Engineer: What is the starting design, and how does it sit? The target is a GNAT superfamily N-acetyltransferase from Aureimonas pseudogalii, possibly one domain of it: MSPLVDKEASMNGTTTTLGHVDLSTAATSSETLEADGLLTSKLRIVRITTREGILRAIEIGREFHAESRYGYIPFSEAKFVRAYERLLTRPDTTLGVIVERKGEIVGVMGAEIGDYFLGTGCPIATNYFIYVSGKLRRTVLGGRIALKLMRLFIDWAKANGAHELNVHVTSGIHPAQTDKFMKRLGLQPYGGNYVIKFQS

The binder is a nanobody, numbered sequentially rather than by an antibody scheme: QVQLQESGGGLVQAGGSLRLSCAASGSISGFYAMTWYRQAPGKQREWVATMYSSGIEIYASSVEGRFTLSRDNAKNTVYLQMNSLKPEDTAVYYCNLVRGNRNYWGQGTQVTVSS

Predicted structure:
């Protein structure tokens, strides 16, 4: 299918958010750093390159959706699969990974690089989602997974020629902790979203 | 100007192991990413694995658990350890290094896995 006949106006219908992760980990001591290394040595980051990989990620995607401010909206497996199909058909401009620990999926991240809609020649990396399982919320391991996923996103964006990287954080959960975490990674806050919800 | 020299390919029986090397003419600590690709005859080039300068490694699901990236900064060399090789792994393997907006490629090394 040529790009000129691509009808994916809804190809990325999911606004991305970074789920809440308690990043107040006390990983500043040498003992804490050593223990963190041991904990993370059993993590495997697997790139989603097949439909089977997409299907394996459905449930952590459902978990992420349920925790987001959009959790009141019914989750669509069909839309989830369609979004992940871009990871297979556009591997040069998309990245999707799962994080496994002892056979369990404990994290997921999806991102793309593309043009700003009013311009060209300035690739921008934007996350679909970056999520660590709620089971690991407020744990040292959960914080390390979030850090690892964010570093991967930044590394991937650089390696693929992005001029800038945007992280969309729309959850509203603990915004001060999220802001602190992002600033430590070198990100600057630029604006925000304002929401009004109409009665149906 | 960075030049890459790949080595370590060859013929191996299914279930065997090989270690590919990608030696760089300059320091590899300054690169953003090192990637192995492979291309079987008549097929498109397939991404295999990437190691980022941060040490984060990602793998294609087809090789995860069997292939392992590593590097030796003192020798300016990155490695791909390939275990439990299958006939489907038969391909020319290419090393790619990225620094800034520049990509550097090796010439490729042939891996042939006999059944």
């Amino acid at each position: 299918m040529s790009p000129l006949v691509d009808k994916e106006a809804s190809m990325n219908g999911t606004t991305t958010t970074l789920g809440h992760v308690d990043l107040s980990t006390a990983a500043t001591s040498s003992e804490t750093l050593e223990a963190d290394g041991l904990l993370t040595s059993k993590l495997r980051i697997v790139r989603i390159t097949t439909r089977e990989g997409i299907l394996r990620a459905i449930e952590i995607g459902r978990e992420f959706h349920a925790e987001s401010r959009y959790g009141y909206i019914p989750f669509s497996e069909a839309k989830f699969v369609r979004a992940y199909e871009r990871l297979l058909t556009r591997p040069d401009t998309t990245l999707g990974v799962i994080v496994e620990r002892k056979g369990e999926i404990v994290g997921v991240m999806g991102a793309e690089i593309g043009d700003y809609f009013l311009g060209t020649g300035c690739p921008i990396a934007t996350n679909y989602f970056i999520y660590v399982s709620g089971k690991l919320r407020r744990t040292v391991l959960g914080g390390r997974i979030a850090l690892k996923l964010m570093r991967l996103f930044i590394d991937w964006a650089k390696a693929n020629g992005a001029h800038e990287l945007n992280v969309h954080v729309t959850s509203g959960i603990h915004p001060a902790q999220t802001d602190k975490f992002m600033k430590r990674l070198g990100l600057q806050p630029y604006g925000g979203n304002y929401v009004i919800k109409f009665q149906s | 100007q960075v030049q890459l020299q790949e080595s370590g390919g060859g013929l191996v029986q299914a279930g065997g192991s090989l270690r590919l090397s990608c030696a760089a003419s300059g320091s590899i600590s300054g690169f953003y990413a090192m990637t192995w690709y492979r291309q079987a005859p008549g097929k498109q080039r397939e991404w295999v694995a990437t190691m980022y300068s941060s040490g984060i490694e990602i793998y294609a699901s087809s090789v995860e658990g069997r292939f392992t990236l590593s590097r030796d900064n003192a020798k300016n060399t990155v490695y791909l350890q390939m275990n439990s090789l299958k006939p489907e792994d038969t391909a020319v393997y290419y090393c790619n290094l990225v620094r800034g907006n520049r990509n550097y490629w090796g010439q490729g090394t042939q891996v042939t896995v006999s059944s």

Analyst: Every structure and binding effect here is computed, not measured. CDR2 lies across a target helix and strand. On the helix, binder Tyr52 packs against Leu152, Asp155 and Trp156, Ser54 hydrogen-bonds to Asp155, and Ile56 meets Lys148, Arg151 and Leu152. Binder Ile58 bridges target Leu152 and Ile45, while Tyr59 pairs its backbone with the strand's Arg47.

From the framework, Trp47 rests on target Arg47 and Thr49, and Glu64 forms a salt bridge with target Arg44. Binder Tyr32 and Val98 cover the helix end around Ala159. The reference, always the best design so far, begins as this one.

Engineer: Would I56F/Y59F be preferred over the reference?

Analyst: No, the reference is predicted to bind far better. The mutant has no reliable pose. A rigid ring may not fit Ile56's place on the target helix, but Tyr59 also loses its hydroxyl, so the cause is uncertain.

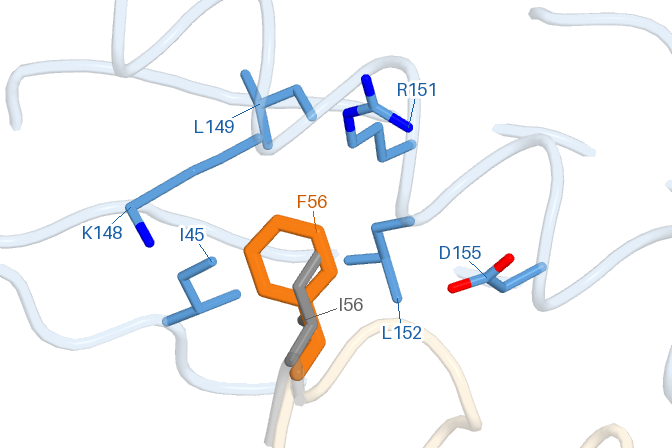
I56F near target Lys148, Arg151 and Leu152, with the old side chain gray, the new one orange and target residues blue. Throughout, dashed lines are the polar contacts of just the one model drawn; the discussion ignores those that don't recur across predictions.

Engineer: I58V/N103H: good idea or bad for binding?

Analyst: Neither; predicted binding holds about steady, so the reference stays. Val58 keeps target Ile45 and Leu152 and adds Arg47. Binder Tyr59 gains a backbone bond to Ile45, while Trp47 loses target Thr49, perhaps an even trade. CDR3 position 103 makes no lasting contact either way.

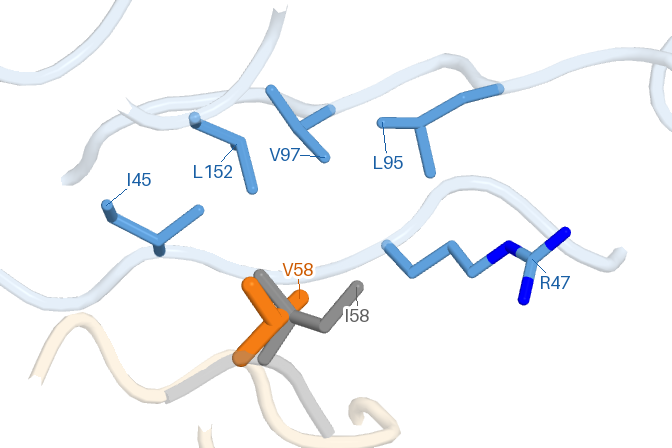
I58V beside target Ile45, Arg47 and Leu152.

Engineer: Would I56L/V98I bind weaker or stronger?

Analyst: Much weaker, the prediction says. Leu56 keeps target Arg151 and Leu152 but loses Lys148, while Ile98 meets Ala159 as valine does. Isoleucine's branching may suit the helix better, though neither substitution is isolated.

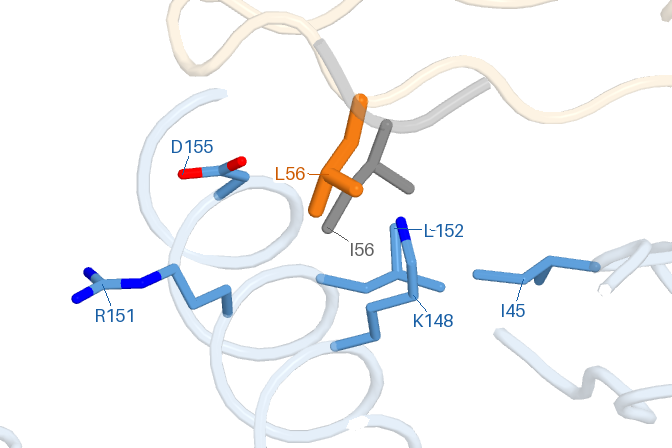
I56L with target Lys148, Arg151 and Leu152.

Engineer: Better or worse after Y32I/Y52H?

Analyst: Far worse, as modelled, with no dependable placement. Tyr32's ring against target Lys158 and Ala159 is gone, and the smaller, polar histidine may cover Leu152 and Trp156 poorly.

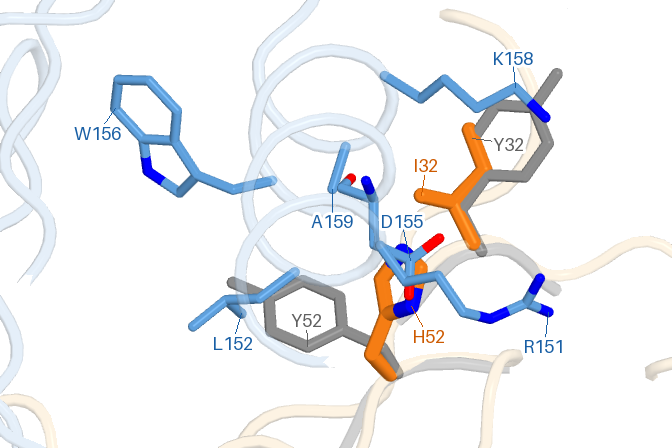
Y32I/Y52H laid onto the reference pose, near target Leu152, Trp156 and Lys158.

Engineer: Your verdict on Y32W/Y52R/S54Y/G100D: tighter, looser or the same?

Analyst: Predicted to be much looser. No convincing complex emerges. Arg52 brings charge to a largely hydrophobic patch, and Tyr54 replaces target Asp155's small partner with a ring. Either could matter, as could the added bulk at 32 or charge in CDR3.

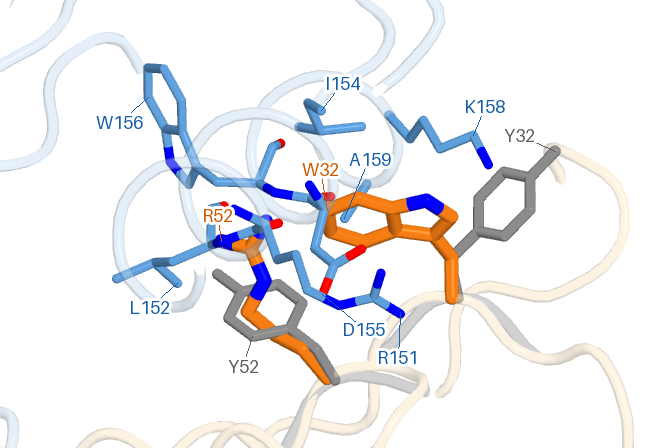
Y32W and Y52R overlaid on the reference pose, by target Asp155, Trp156 and Lys158.

Engineer: Would Y52K/Y59L help or hurt?

Analyst: Hurt badly, by prediction, leaving the pose unresolved. Lysine might seem to suit target Asp155, but it probably replaces tyrosine's packing on Leu152 and Trp156 poorly. Leu59 could still make backbone bonds, so its share is unclear.

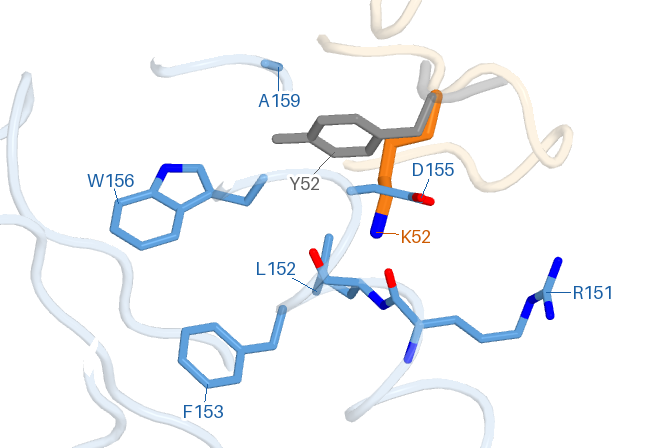
Y52K placed on the reference pose, near target Leu152, Asp155 and Trp156.

Engineer: Would Y32D/Y52M be preferred?

Analyst: No; they are expected to bind about equally, and the reference stands. Met52 keeps tyrosine's partners, suggesting a flexible hydrophobic chain can substitute for the ring. Asp32 turns packing on target Lys158 into a salt bridge. Binder Ser54 also reaches target Arg151, and Tyr59 bonds to Ile45's backbone, without net benefit.

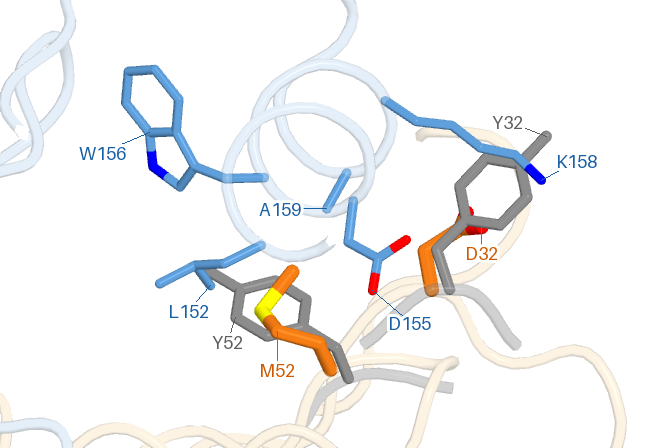
Y32D/Y52M with target Leu152, Trp156, Lys158 and Ala159.

Engineer: Is F31T/E57P/I58V/R99I a good idea or a bad one?

Analyst: Good; predicted affinity rises, and this becomes the reference. Phe31 has no stable contact, whereas Thr31 settles against target Asp155, Lys158 and Ala159 as Tyr32 lets go. Val58 again adds target Arg47, and Trp47 loses Thr49. Binder Ser54 gains a backbone bond to Asp155, and Tyr59 gains Ile45's backbone and packing on Arg44. Pro57 and Ile99 only graze the target. Thr31 is a plausible contributor, but the credit belongs to the set.

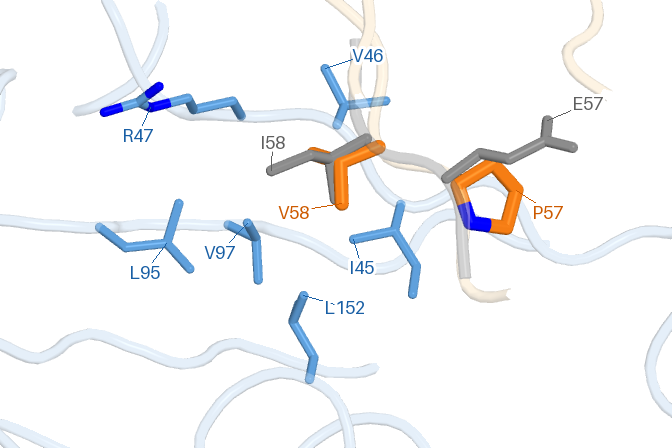
E57P and I58V along target Ile45, Val46 and Arg47.

Engineer: Weaker or stronger with Y52E/I56V?

Analyst: Most likely far weaker, and the model finds no trustworthy pose. Glu52 would put negative charge beside target Asp155, while Val56 shortens a side chain resting on the helix. Both may contribute.

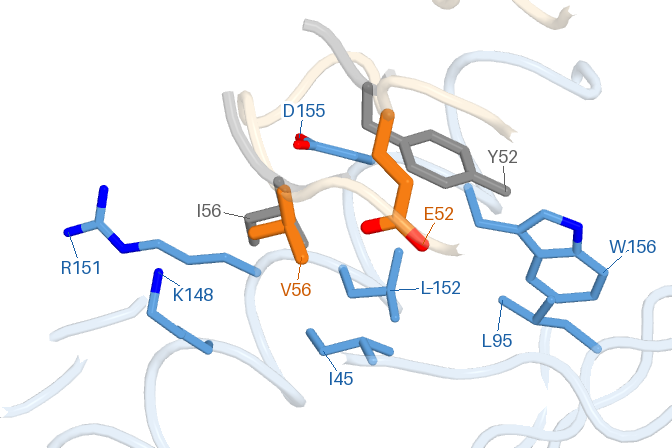
Y52E/I56V superposed on the reference pose, near target Arg151, Leu152 and Asp155.

Engineer: Would binding be better or worse after T31N/P57R/I99F/G100S?

Analyst: Worse, in the prediction. Asn31 keeps only target Lys158, and Ser100 loses the backbone bond Gly100 makes with Ala159. Phe99 has no regular contact, Arg57 merely brushes target Ile45, and Ser54's backbone bond to Asp155 disappears. The grip on the helix end seems to slacken.

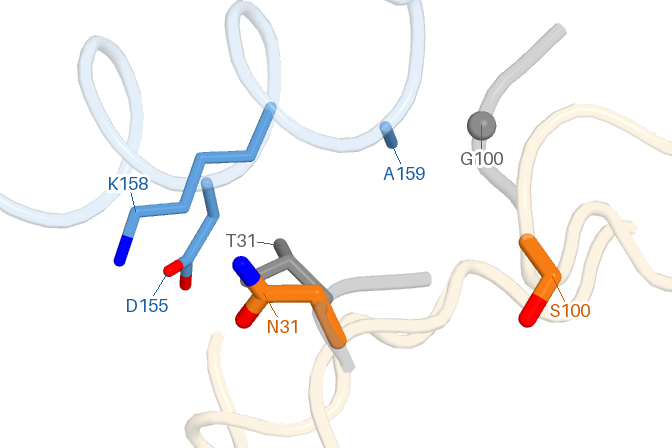
T31N and G100S near target Asp155, Lys158 and Ala159.

Engineer: Tighter, looser or the same for T31F/Y52F/P57A/V58I?

Analyst: Looser, as computed. Phe31 leaves the helix and Ile58 loses target Arg47, while Ser54 and Tyr59 give up their added contacts. Tyr32 and Val98 return to Ala159, so the interface resembles the starting one. Phe52 keeps tyrosine's partners and adds Ala159, so the contacts do not implicate the missing hydroxyl.

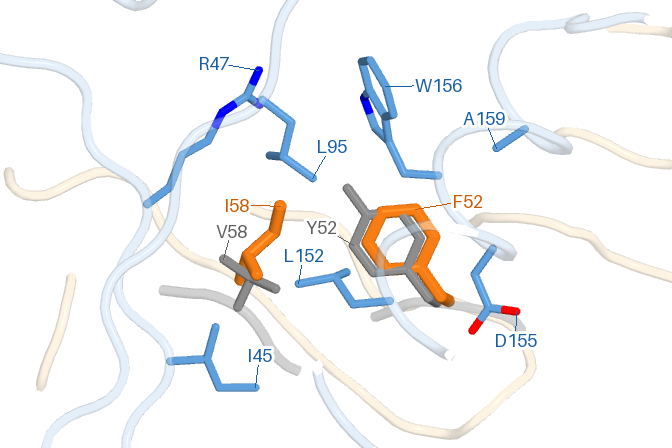
Y52F and V58I among target Ile45, Leu152 and Trp156.

Engineer: Does S54Y/Y59A help or hurt?

Analyst: It is predicted to hurt greatly, with no credible docking. Tyrosine probably cannot reproduce Ser54's close bonding to target Asp155. Alanine removes the ring that packs on target Arg44 and perhaps supports the strand pairing.

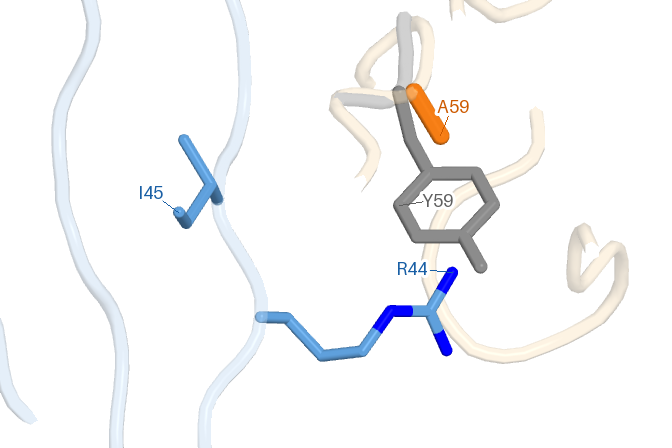
Y59A laid onto the reference pose, beside target Arg44 and Ile45.

Engineer: Would S53T/G100Q be preferred over the reference?

Analyst: Yes, it is predicted to bind better and takes over as reference. Thr53, like serine, only skims target Asp155. Gln100 loses glycine's backbone bond to Ala159, but binder Asn101 takes that up and packs on target Asn160. The benefit may come from CDR3 reseating, though Thr53's part is unknown.

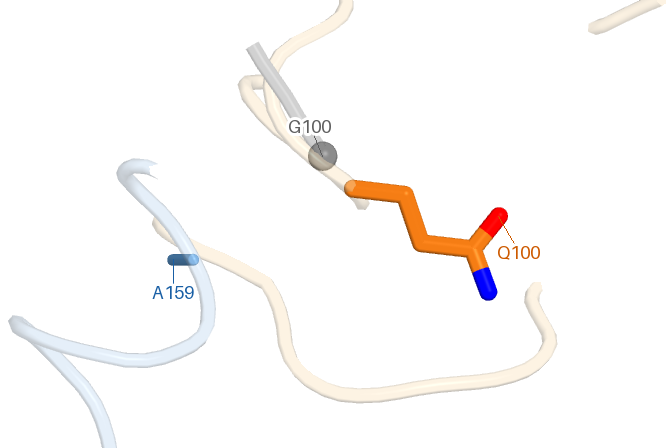
G100Q beside target Ala159.

Engineer: T31P/S54W/P57G/Y59H: good or bad?

Analyst: Bad; predicted binding drops sharply and the placement becomes uncertain. Proline lacks the hydrogen-bond donors of Thr31, which in this reference bonds to target Lys158. Tryptophan may crowd Asp155, and Gly57 and His59 could unsettle the segment along the target strand.

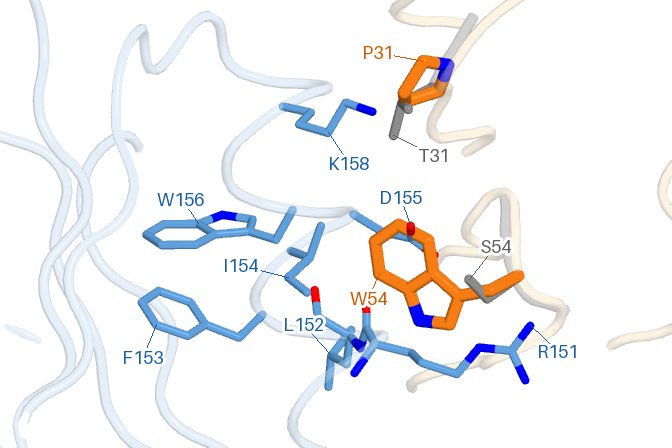
T31P and S54W overlaid on the reference pose, near target Arg151, Asp155 and Lys158.

Engineer: Would T31R/Y52I bind weaker or stronger?

Analyst: Far weaker is the prediction, without a settled pose. Arg31 brings bulk and positive charge toward target Lys158. Ile52 is hydrophobic but branches early, and may lack the reach of tyrosine or methionine.

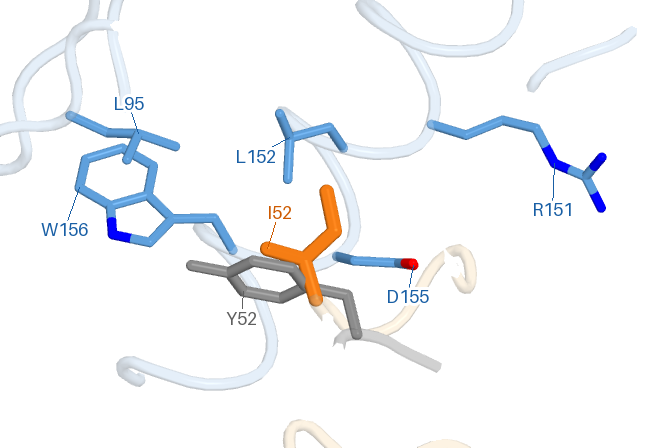
Y52I placed on the reference pose, by target Leu152, Asp155 and Trp156.

Engineer: Better or worse with T31G/T53N/S54I/I56L?

Analyst: Much worse, as modelled, and no arrangement is convincing. Gly31 removes a side chain from the helix end, Ile54 offers target Asp155 no hydroxyl, and Leu56 alters the helix packing again. Their effects cannot be separated from each other or Asn53's.

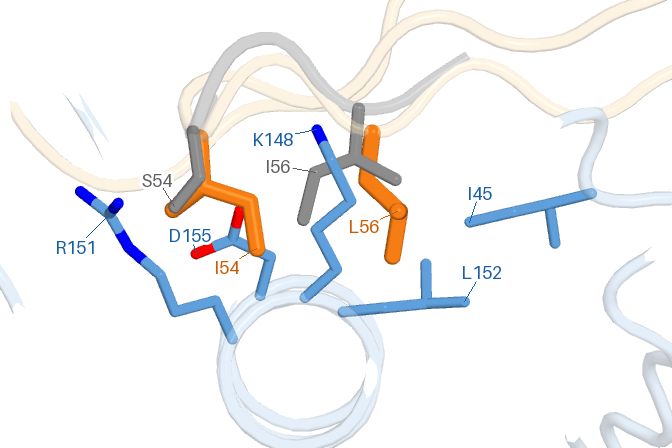
S54I and I56L superposed on the reference pose, near target Lys148, Leu152 and Asp155.

Engineer: And the verdict on S29D/N101G?

Analyst: Tighter, by prediction, making it the new reference. Gly101 retains the backbone bond to target Ala159 but drops asparagine's packing on Asn160 and Gly161; binder Val98 now meets Asn160. Glycine may ease the loop's fit. CDR1 position 29 stays clear of the interface, so contacts explain this only partly.

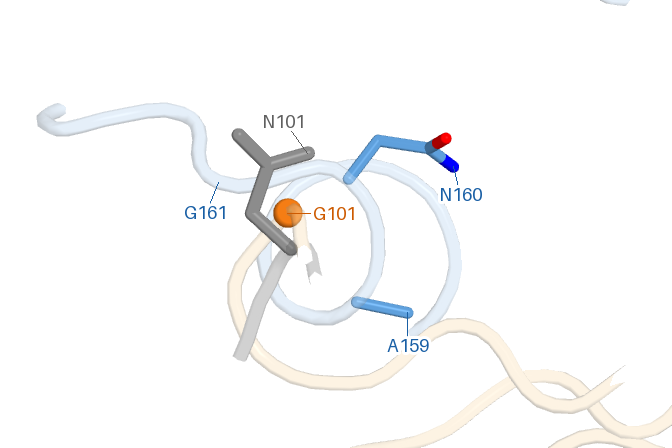
N101G beside target Ala159, Asn160 and Gly161.

Engineer: Would T31E/V58I help or hurt?

Analyst: Hurt considerably, the prediction says, so the reference stays. Glu31 still touches target Lys158 but loses Ala159 and brings its charge close to Asp155. Ser54's backbone bond and Val98's contact with Asn160 vanish. Ile58 keeps valine's partners, making repulsion at 31 the likelier cause.

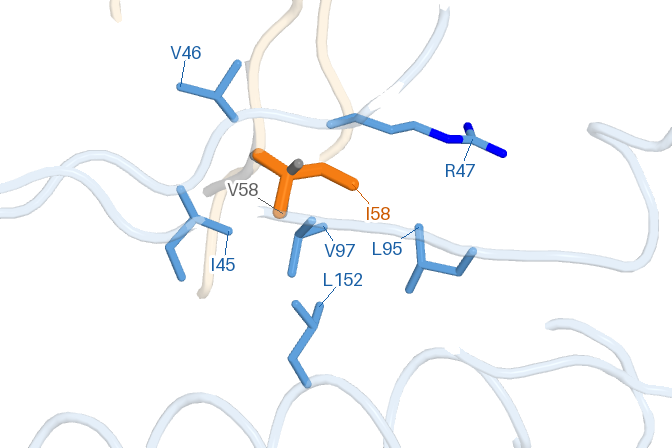
V58I among target Ile45, Arg47 and Leu152.

Engineer: Which design comes out best?

Analyst: The one carrying S29D/F31T/S53T/E57P/I58V/R99I/G100Q/N101G, predicted to bind far better than the start, with a confidently modelled interface: QVQLQESGGGLVQAGGSLRLSCAASGSIDGTYAMTWYRQAPGKQREWVATMYTSGIPVYASSVEGRFTLSRDNAKNTVYLQMNSLKPEDTAVYYCNLVIQGRNYWGQGTQVTVSS

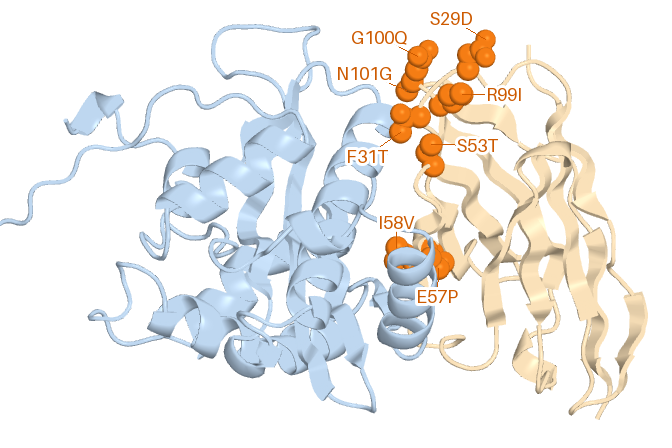
The final complex, target pale blue and binder pale orange, with side chains changed from the start as orange spheres.

Engineer: What does this target want from a binder?

Analyst: With the caveat that substitutions always come in groups, the predictions favor a CDR2 spanning helix and strand. Binder position 52 suits a hydrophobic side chain long enough to cover target Leu152 and Trp156: tyrosine, or possibly methionine or phenylalanine. Small, polar Ser54 serves Asp155, Ile56 fits the helix, and Val58 sits between helix and strand. Tyr59 pairs with the backbone of target Ile45 and Arg47, flanked by framework Trp47 and Glu64.

At the helix end, they favor small, neutral Thr31 and a CDR3 whose backbone reaches target Ala159, here through Gln100 and Gly101, with Val98 on Asn160. They disfavor charge at 31 or 52, bulk at 54, and even conservative replacements of Ile56 or Tyr59.